Minibinder variants against the Obg G domain

The target was the OBG-type G domain of GTPase Obg from Caldicellulosiruptor bescii.

Target sequence: ADVGLIGYPNVGKSTFLSVATNARPEIANYPFTTKYPNLGIVYISEGESFVLADIPGLIEGASEGAGLGHQFLRHVERTKVLIHIVDVSGSEGREPVEDFIKINEELKKYSPELAQKPQIVAANKMDLPDAQAYFELFKEEIEKMGYEVYPVSAATGMGVREVLKRAYELLK

Starting binder: SRDARELERLARALFRFPVFRYAARIILELLNAGMLSDRAIAMLIRYIRRILRRYEEERRWRRAGLGPRPPRRRR

In silico complex, binder last:
């Protein structure tokens, strides 16, 4: 994968992946998503595309499929840029800044190399008032740590293209 | 409610810091419109208390002539 999604379950990673890869459904994504459900192709513009993967999903799939594990892990190892999806509504009862920190700690334990890749943060569920209330406080804290933060709603599509374009710029 | 009044107080305290004035306005608007869940109110109270404590420590440090307070964050 060129770009990897990280984040806790239920933060909207699968919805984000689906929205990000559905712009050209009649092109190669159907065979790709059938065989590799945690992967998809993102089309930015004519001739500009990249592979997007759900990193936790690939790691989990590798442990479940002994014969396919090497393929999944190879995709993880080739990841160059990370998009960190954070549920800033707190709908799962977790504090968004704590979620961000813990995921990065877990990522570093898994792969220090991957943890050092460029990472942009997608503050998700911005269609919800609870997220809107947290966002500016979350952004200030995460930006002080040195990360770019973008407001998104995977459910409505808001802000998703901006995140994808930024990830593509970081690949180049 | 008691938590709603506390959140209102804390959001108003954020206006002391220019960086948070927009955030404080959004929080107060959503609170007054009745659009925030009880869970969000409780979490915002904890969040803002932490932020205010951190920024008040930095202001005390600067007023004492010690320069900018070193970052606490680890890398």
């Amino acid at each position: 994968a060129d770009v990897g999604l990280i984040g806790y379950p239920n933060v909207g990673k699968s919805t984000f992946l689906s929205v990000a890869t559905n712009a050209r459904p009649e092109i190669a994504n159907y065979p790709f998503t059938t065989k590799y459900p945690n992967l998809g192709i993102v089309y930015i513009s004519e001739g500009e595309s990249f592979v997007l993967a759900d990193i936790p999903g690939l790691i989990e799939g590798a442990s479940e499929g002994a014969g396919l594990g090497h393929q999944f892990l190879r995709h993880v190892e080739r990841t160059k840029v990370l998009i960190h999806i954070v549920d800033v509504s707190g709908s799962e009862g977790r504090e968004p800044v704590e979620d961000f920190i813990k995921i990065n700690e877990e990522l570093k334990k898994y792969s220090p190399e991957l943890a050092q890749k460029p990472q942009i943060v997608a503050a998700n569920k911005m269609d919800l008032p609870d997220a809107q209330a947290y966002f500016e406080l979350f952004k200030e804290e995460i930006e002080k740590m040195g990360y770019e933060v973008y407001p998104v709603s995977a459910a409505t599509g808001m802000g998703v293209r901006e995140v994808l374009k930024r990830a593509y710029e970081l690949l180049k | 409610s008691r938590d709603a009044r506390e959140l209102e107080r804390l959001a108003r305290a954020l206006f002391r810091f220019p960086v948070f004035r927009y955030a404080a306005r959004i929080i107060l608007e959503l609170l007054n419109a009745g659009m925030l869940s009880d869970r969000a109110i409780a979490m915002l109270i904890r969040y803002i208390r932490r932020i205010l404590r951190r920024y008040e420590e930095e202001r005390r440090w600067r007023r004492a002539g010690l320069g900018p307070r070193p970052p606490r964050r680890r890398r």

All structures and effects on binding described here came from computation, not from experiment.

1. Y22K, in binder helix 2, was predicted to stabilize the complex slightly. Tyr22 had rested against target Glu136. Lys22 kept that contact and added a salt bridge, probably the source of the gain, since lysine offers both a hydrocarbon stem and a charged tip. This mutant became the parent.

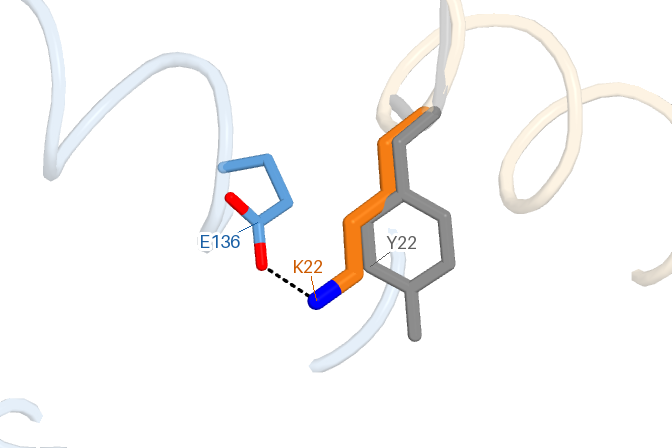
Y22K beside target Glu136, with the old side chain gray, the new one orange and target residues blue. Each close-up shows one of several predicted models, with close polar atoms joined by dashes; some don't hold up in repeat predictions, and the text doesn't count them.

2. I26M with R54Y came out behind the parent in the prediction. Binder residue 26 only grazed the target in either form. In helix 3, Tyr54 gave up arginine's salt bridge to target Glu141, while binder Tyr47 and Ile48 lost contact with target Leu137. Either loss could have contributed.

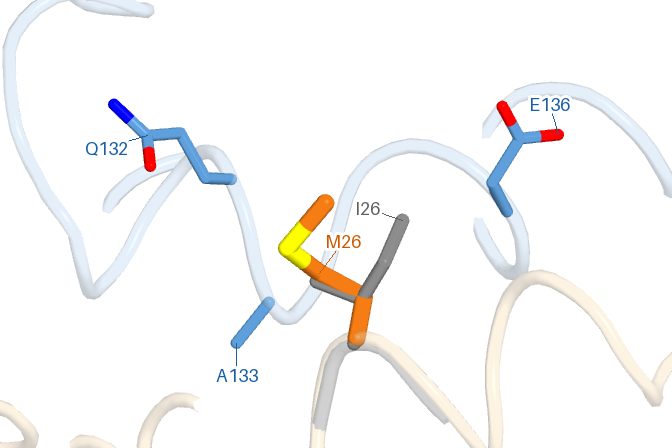
I26M near target Gln132, Ala133 and Glu136.

3. Y47F and I51V, both in helix 3, came out slightly ahead in the prediction. Tyr47 had touched target Val97 and Leu137; Phe47 also reached Glu95, Tyr134 and Glu141. That broader packing may have outweighed the smaller Val51's withdrawal from target Leu137. Both mutations were kept.

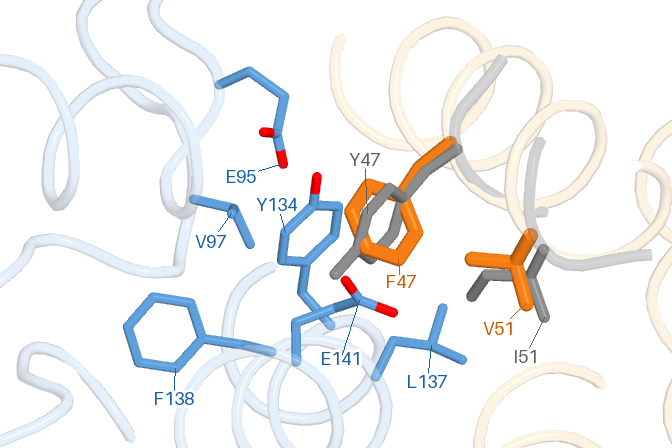
Y47F and I51V with target Glu95, Val97, Tyr134, Leu137 and Glu141.

4. F47R with R74Y was predicted to destabilize the complex greatly. The mutant could not be placed reliably, leaving its contacts unknown. Binder Phe47 had been well packed and loop residue Arg74 had lacked a steady partner, so position 47 seemed the likelier cause.

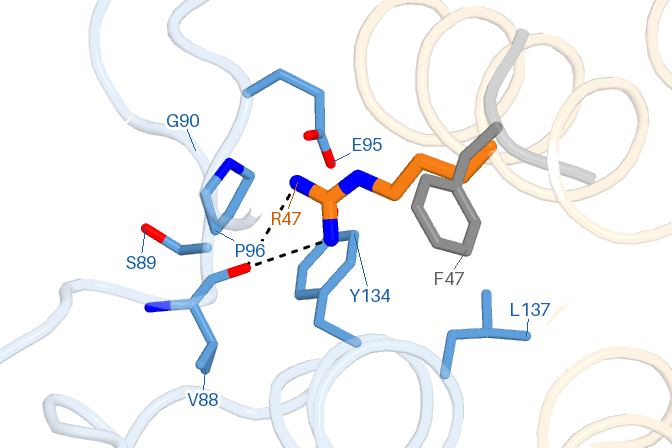
F47R with target Val88, Glu95, Pro96, Tyr134 and Leu137.

5. Pairing F47R with L52I left the mutant far behind in the prediction. Arg47 formed a salt bridge with target Glu95 and a hydrogen bond to the Val88 backbone, but left Val97, Leu137 and Glu141. The binder shifted, and its Lys22 lost target Glu136. Residue 52 had no steady target contact before or after, suggesting that arginine drove the rearrangement.

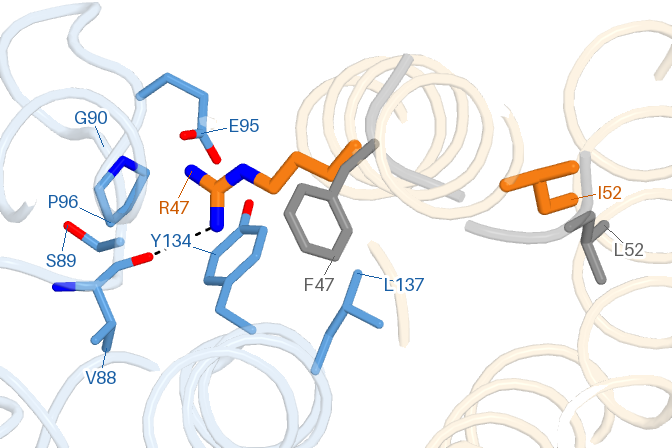
F47R and L52I with target Val88, Glu95, Pro96 and Tyr134.

6. M35W plus F47D was predicted to destabilize the complex severely, and no dependable binding mode emerged. Binder Met35 had lain against target Pro129, where tryptophan might be too bulky. Aspartate also brought negative charge to a position flanked by target Glu95 and Glu141. The two effects could not be separated.

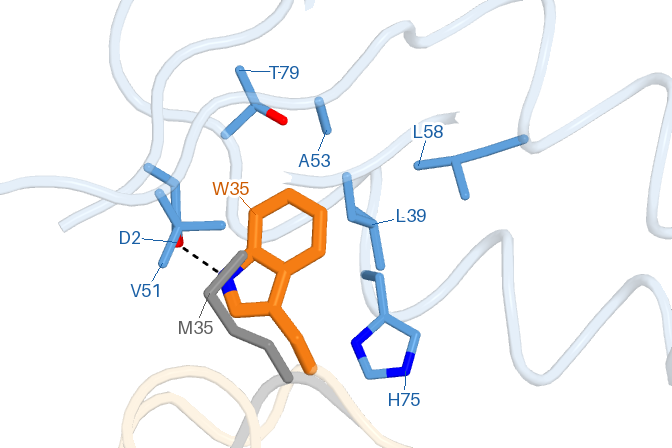
M35W, with the old binder overlaid on the new pose, near target Leu39, Val51, Leu58 and His75.

7. R59E and R74Y put the mutant slightly ahead in the prediction, and both were carried forward. Neither position held a steady target contact, before or after. Binder Met43 exchanged target Arg94 for Pro96, but the contacts did not clearly explain the gain.

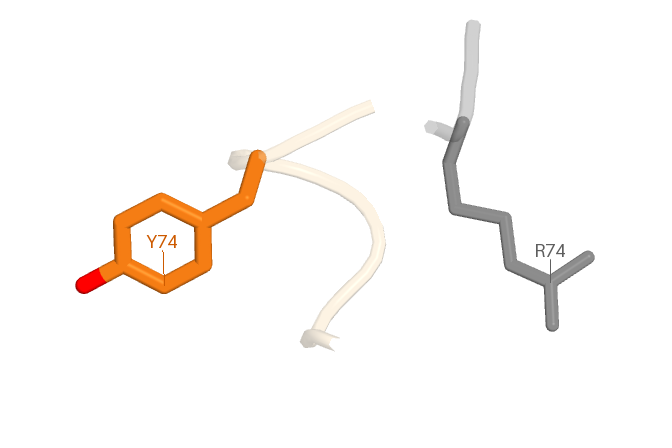
R74Y, with the old binder overlaid on the new pose and no target residue near enough to draw.

8. With I26Q and F47R, the prediction fell far behind the parent's. Gln26 stayed peripheral, while Arg47 formed salt bridges with target Glu95 and Glu141 but lacked phenylalanine's contact with Tyr134. Binder Met43 lost target Glu95 and Pro96, and binder Val19 lost target Glu140. The new charge pairs apparently did not repay the lost packing.

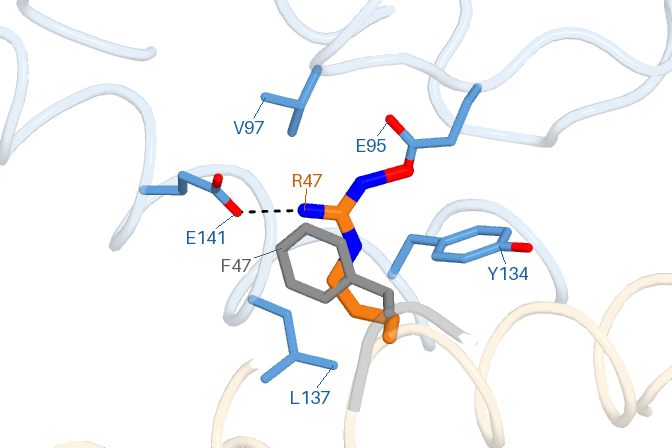
F47R among target Glu95, Val97, Tyr134, Leu137 and Glu141.

9. L14M with M43N was predicted to destabilize the complex. Met14, in helix 1, made fuller contact with target Leu137. In helix 3, however, Met43 had covered target Glu95, Pro96 and Tyr134, whereas Asn43 merely brushed Arg94. Binder Leu44 also lost target Ala133. Asparagine was probably too short and polar for this patch.

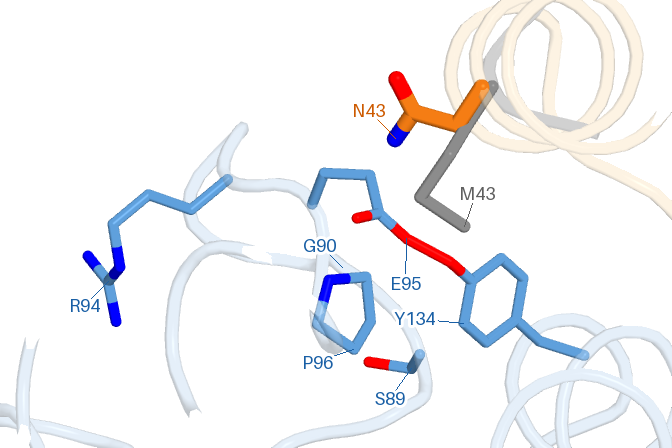
M43N near target Arg94, Glu95, Pro96 and Tyr134.

10. F47R combined with R54D came out slightly ahead in the prediction and became the parent. Arg47 retained phenylalanine's packing against target Val97, Tyr134 and Leu137, hydrogen-bonded to Tyr134, and formed salt bridges with Glu95 and Glu141. Binder Arg50 and residue 54 lost their own bridges to those glutamates. Every earlier F47R mutant had retained Arg54, so removing it may have relieved competition for target Glu141, although R54D was never tested alone.

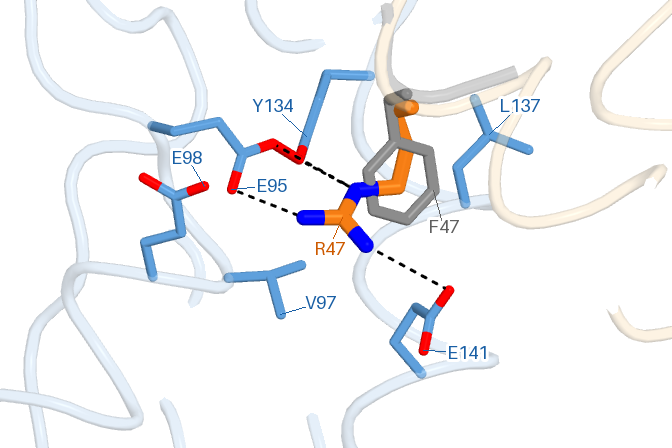
F47R with target Glu95, Val97, Tyr134, Leu137 and Glu141.

11. I26Q and A42K were predicted to destabilize the complex slightly. Binder residue 26 still only skimmed the target, and residue 42 had no steady partner in either form. Binder Ala23 lost target Leu137, while binder Glu58 gained a salt bridge to target Lys144. These mixed changes gave no clear explanation.

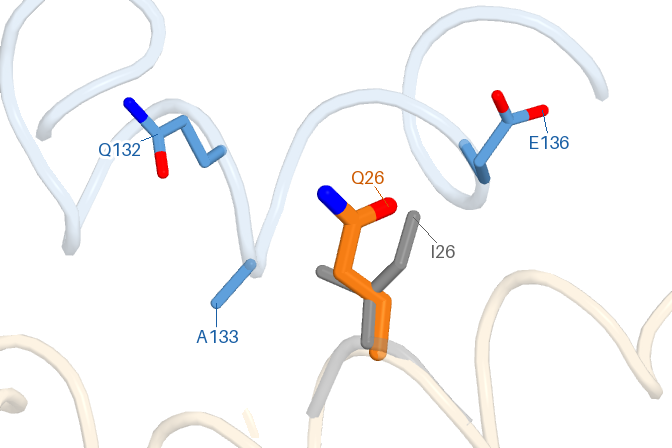
I26Q beside target Gln132, Ala133 and Glu136.

12. The mutant carrying K22E and R47Y came out far behind in the prediction. Glu22 replaced the salt bridge to target Glu136 with a like charge. Tyr47 preserved much of the packing and hydrogen-bonded to target Glu141, but lacked both of arginine's salt bridges. Poorer charge matching across the two sites was the likely cause.

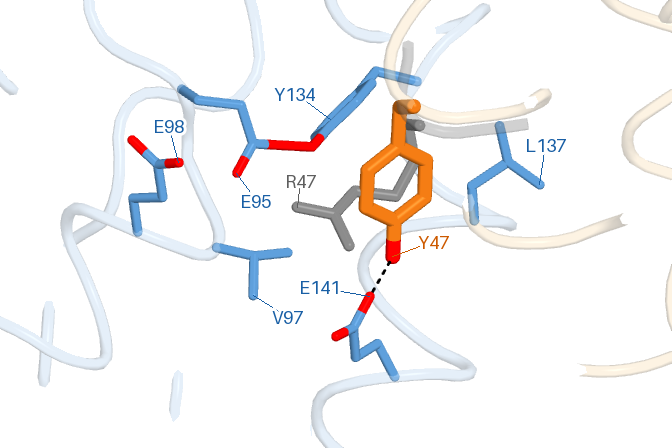
R47Y among target Glu95, Val97, Tyr134, Leu137 and Glu141.

13. K22R with I27Y was predicted to destabilize the complex greatly, and the binder's placement became uncertain. Arginine preserved the charge that had paired with target Glu136. Suspicion therefore fell more on tyrosine, which may not have fitted where binder Ile27 had met target Ala133.

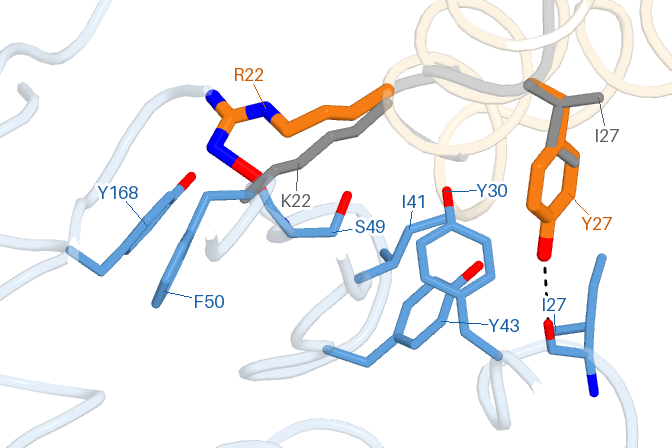
I27Y and K22R, with the old binder overlaid on the new pose, near target Tyr30, Ile41, Tyr43 and Phe50.

14. L44I and R47K came out about level with the parent in the prediction and were not kept. Lys47 maintained the salt bridges to target Glu95 and Glu141, without arginine's hydrogen bond to Tyr134. Ile44 held target Ala133 but lost Tyr134. A long, positive side chain at binder position 47 appeared sufficient in this background.

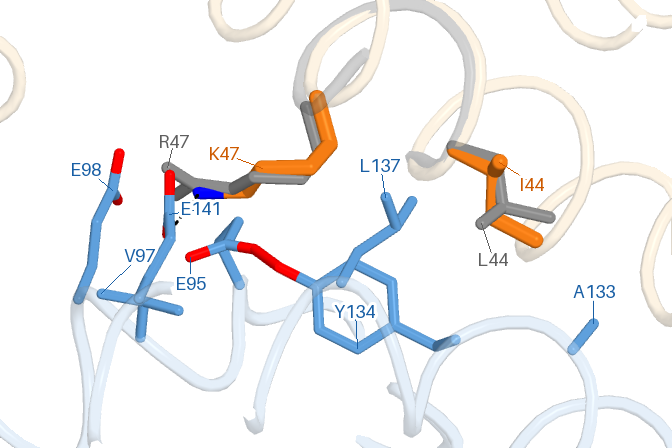
R47K and L44I with target Glu95, Ala133, Tyr134, Leu137 and Glu141.

15. S37Y plus M43H came out far behind in the prediction, with no trustworthy pose. Binder Ser37 had hydrogen-bonded to target Asp130 through both backbone and side chain, and binder Met43 had lain across target Gly90, Glu95, Pro96 and Tyr134. A rigid ring could plausibly have disrupted either site.

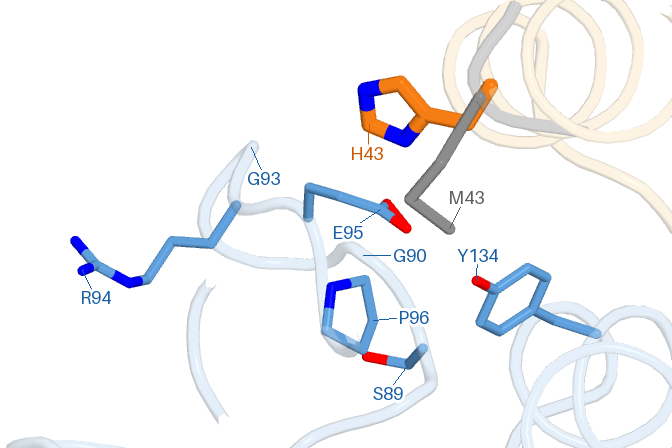
M43H near target Gly90, Glu95, Pro96 and Tyr134.

The best design was mutant 10, which came out far ahead of the starting binder in the prediction and had a confidently modelled interface. Relative to the start, it carried Y22K, Y47R, I51V, R54D, R59E and R74Y.

Final binder: SRDARELERLARALFRFPVFRKAARIILELLNAGMLSDRAIAMLIRRIRRVLRDYEEEERWRRAGLGPRPPRRYR

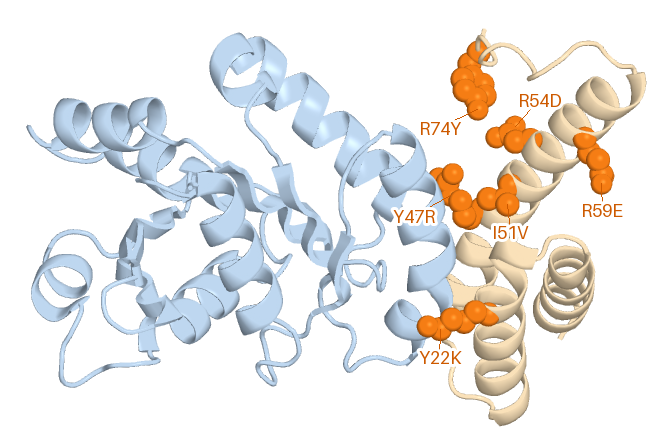
The final complex, with the target pale blue, the binder pale orange and side chains differing from the start as orange spheres.

Overall, the predictions favored nonpolar packing combined with long, positive side chains that reached the target's glutamates. Binder Phe20, Ala23, Ile27, Leu30, Met35, Leu44 and Ile48 covered the target helix bearing Pro129, Ala133, Tyr134 and Leu137. The binder's flexible Met43 lay against target Pro96 and Tyr134, and its small, polar Ser37 held target Asp130. Lysine suited binder position 22, opposite target Glu136. At binder position 47, arginine or lysine spanned target Glu95 and Glu141 when binder residue 54 was aspartate; with Arg54 present, the mutants with Phe47 fared best.

The predictions disfavored mutants with acidic residues at binder positions 22 or 47, arginines at both 47 and 54, asparagine or histidine at 43, or large aromatics at 27, 35 or 37. Each of those cautions rested on paired mutations, so the individual contributions remained inferences.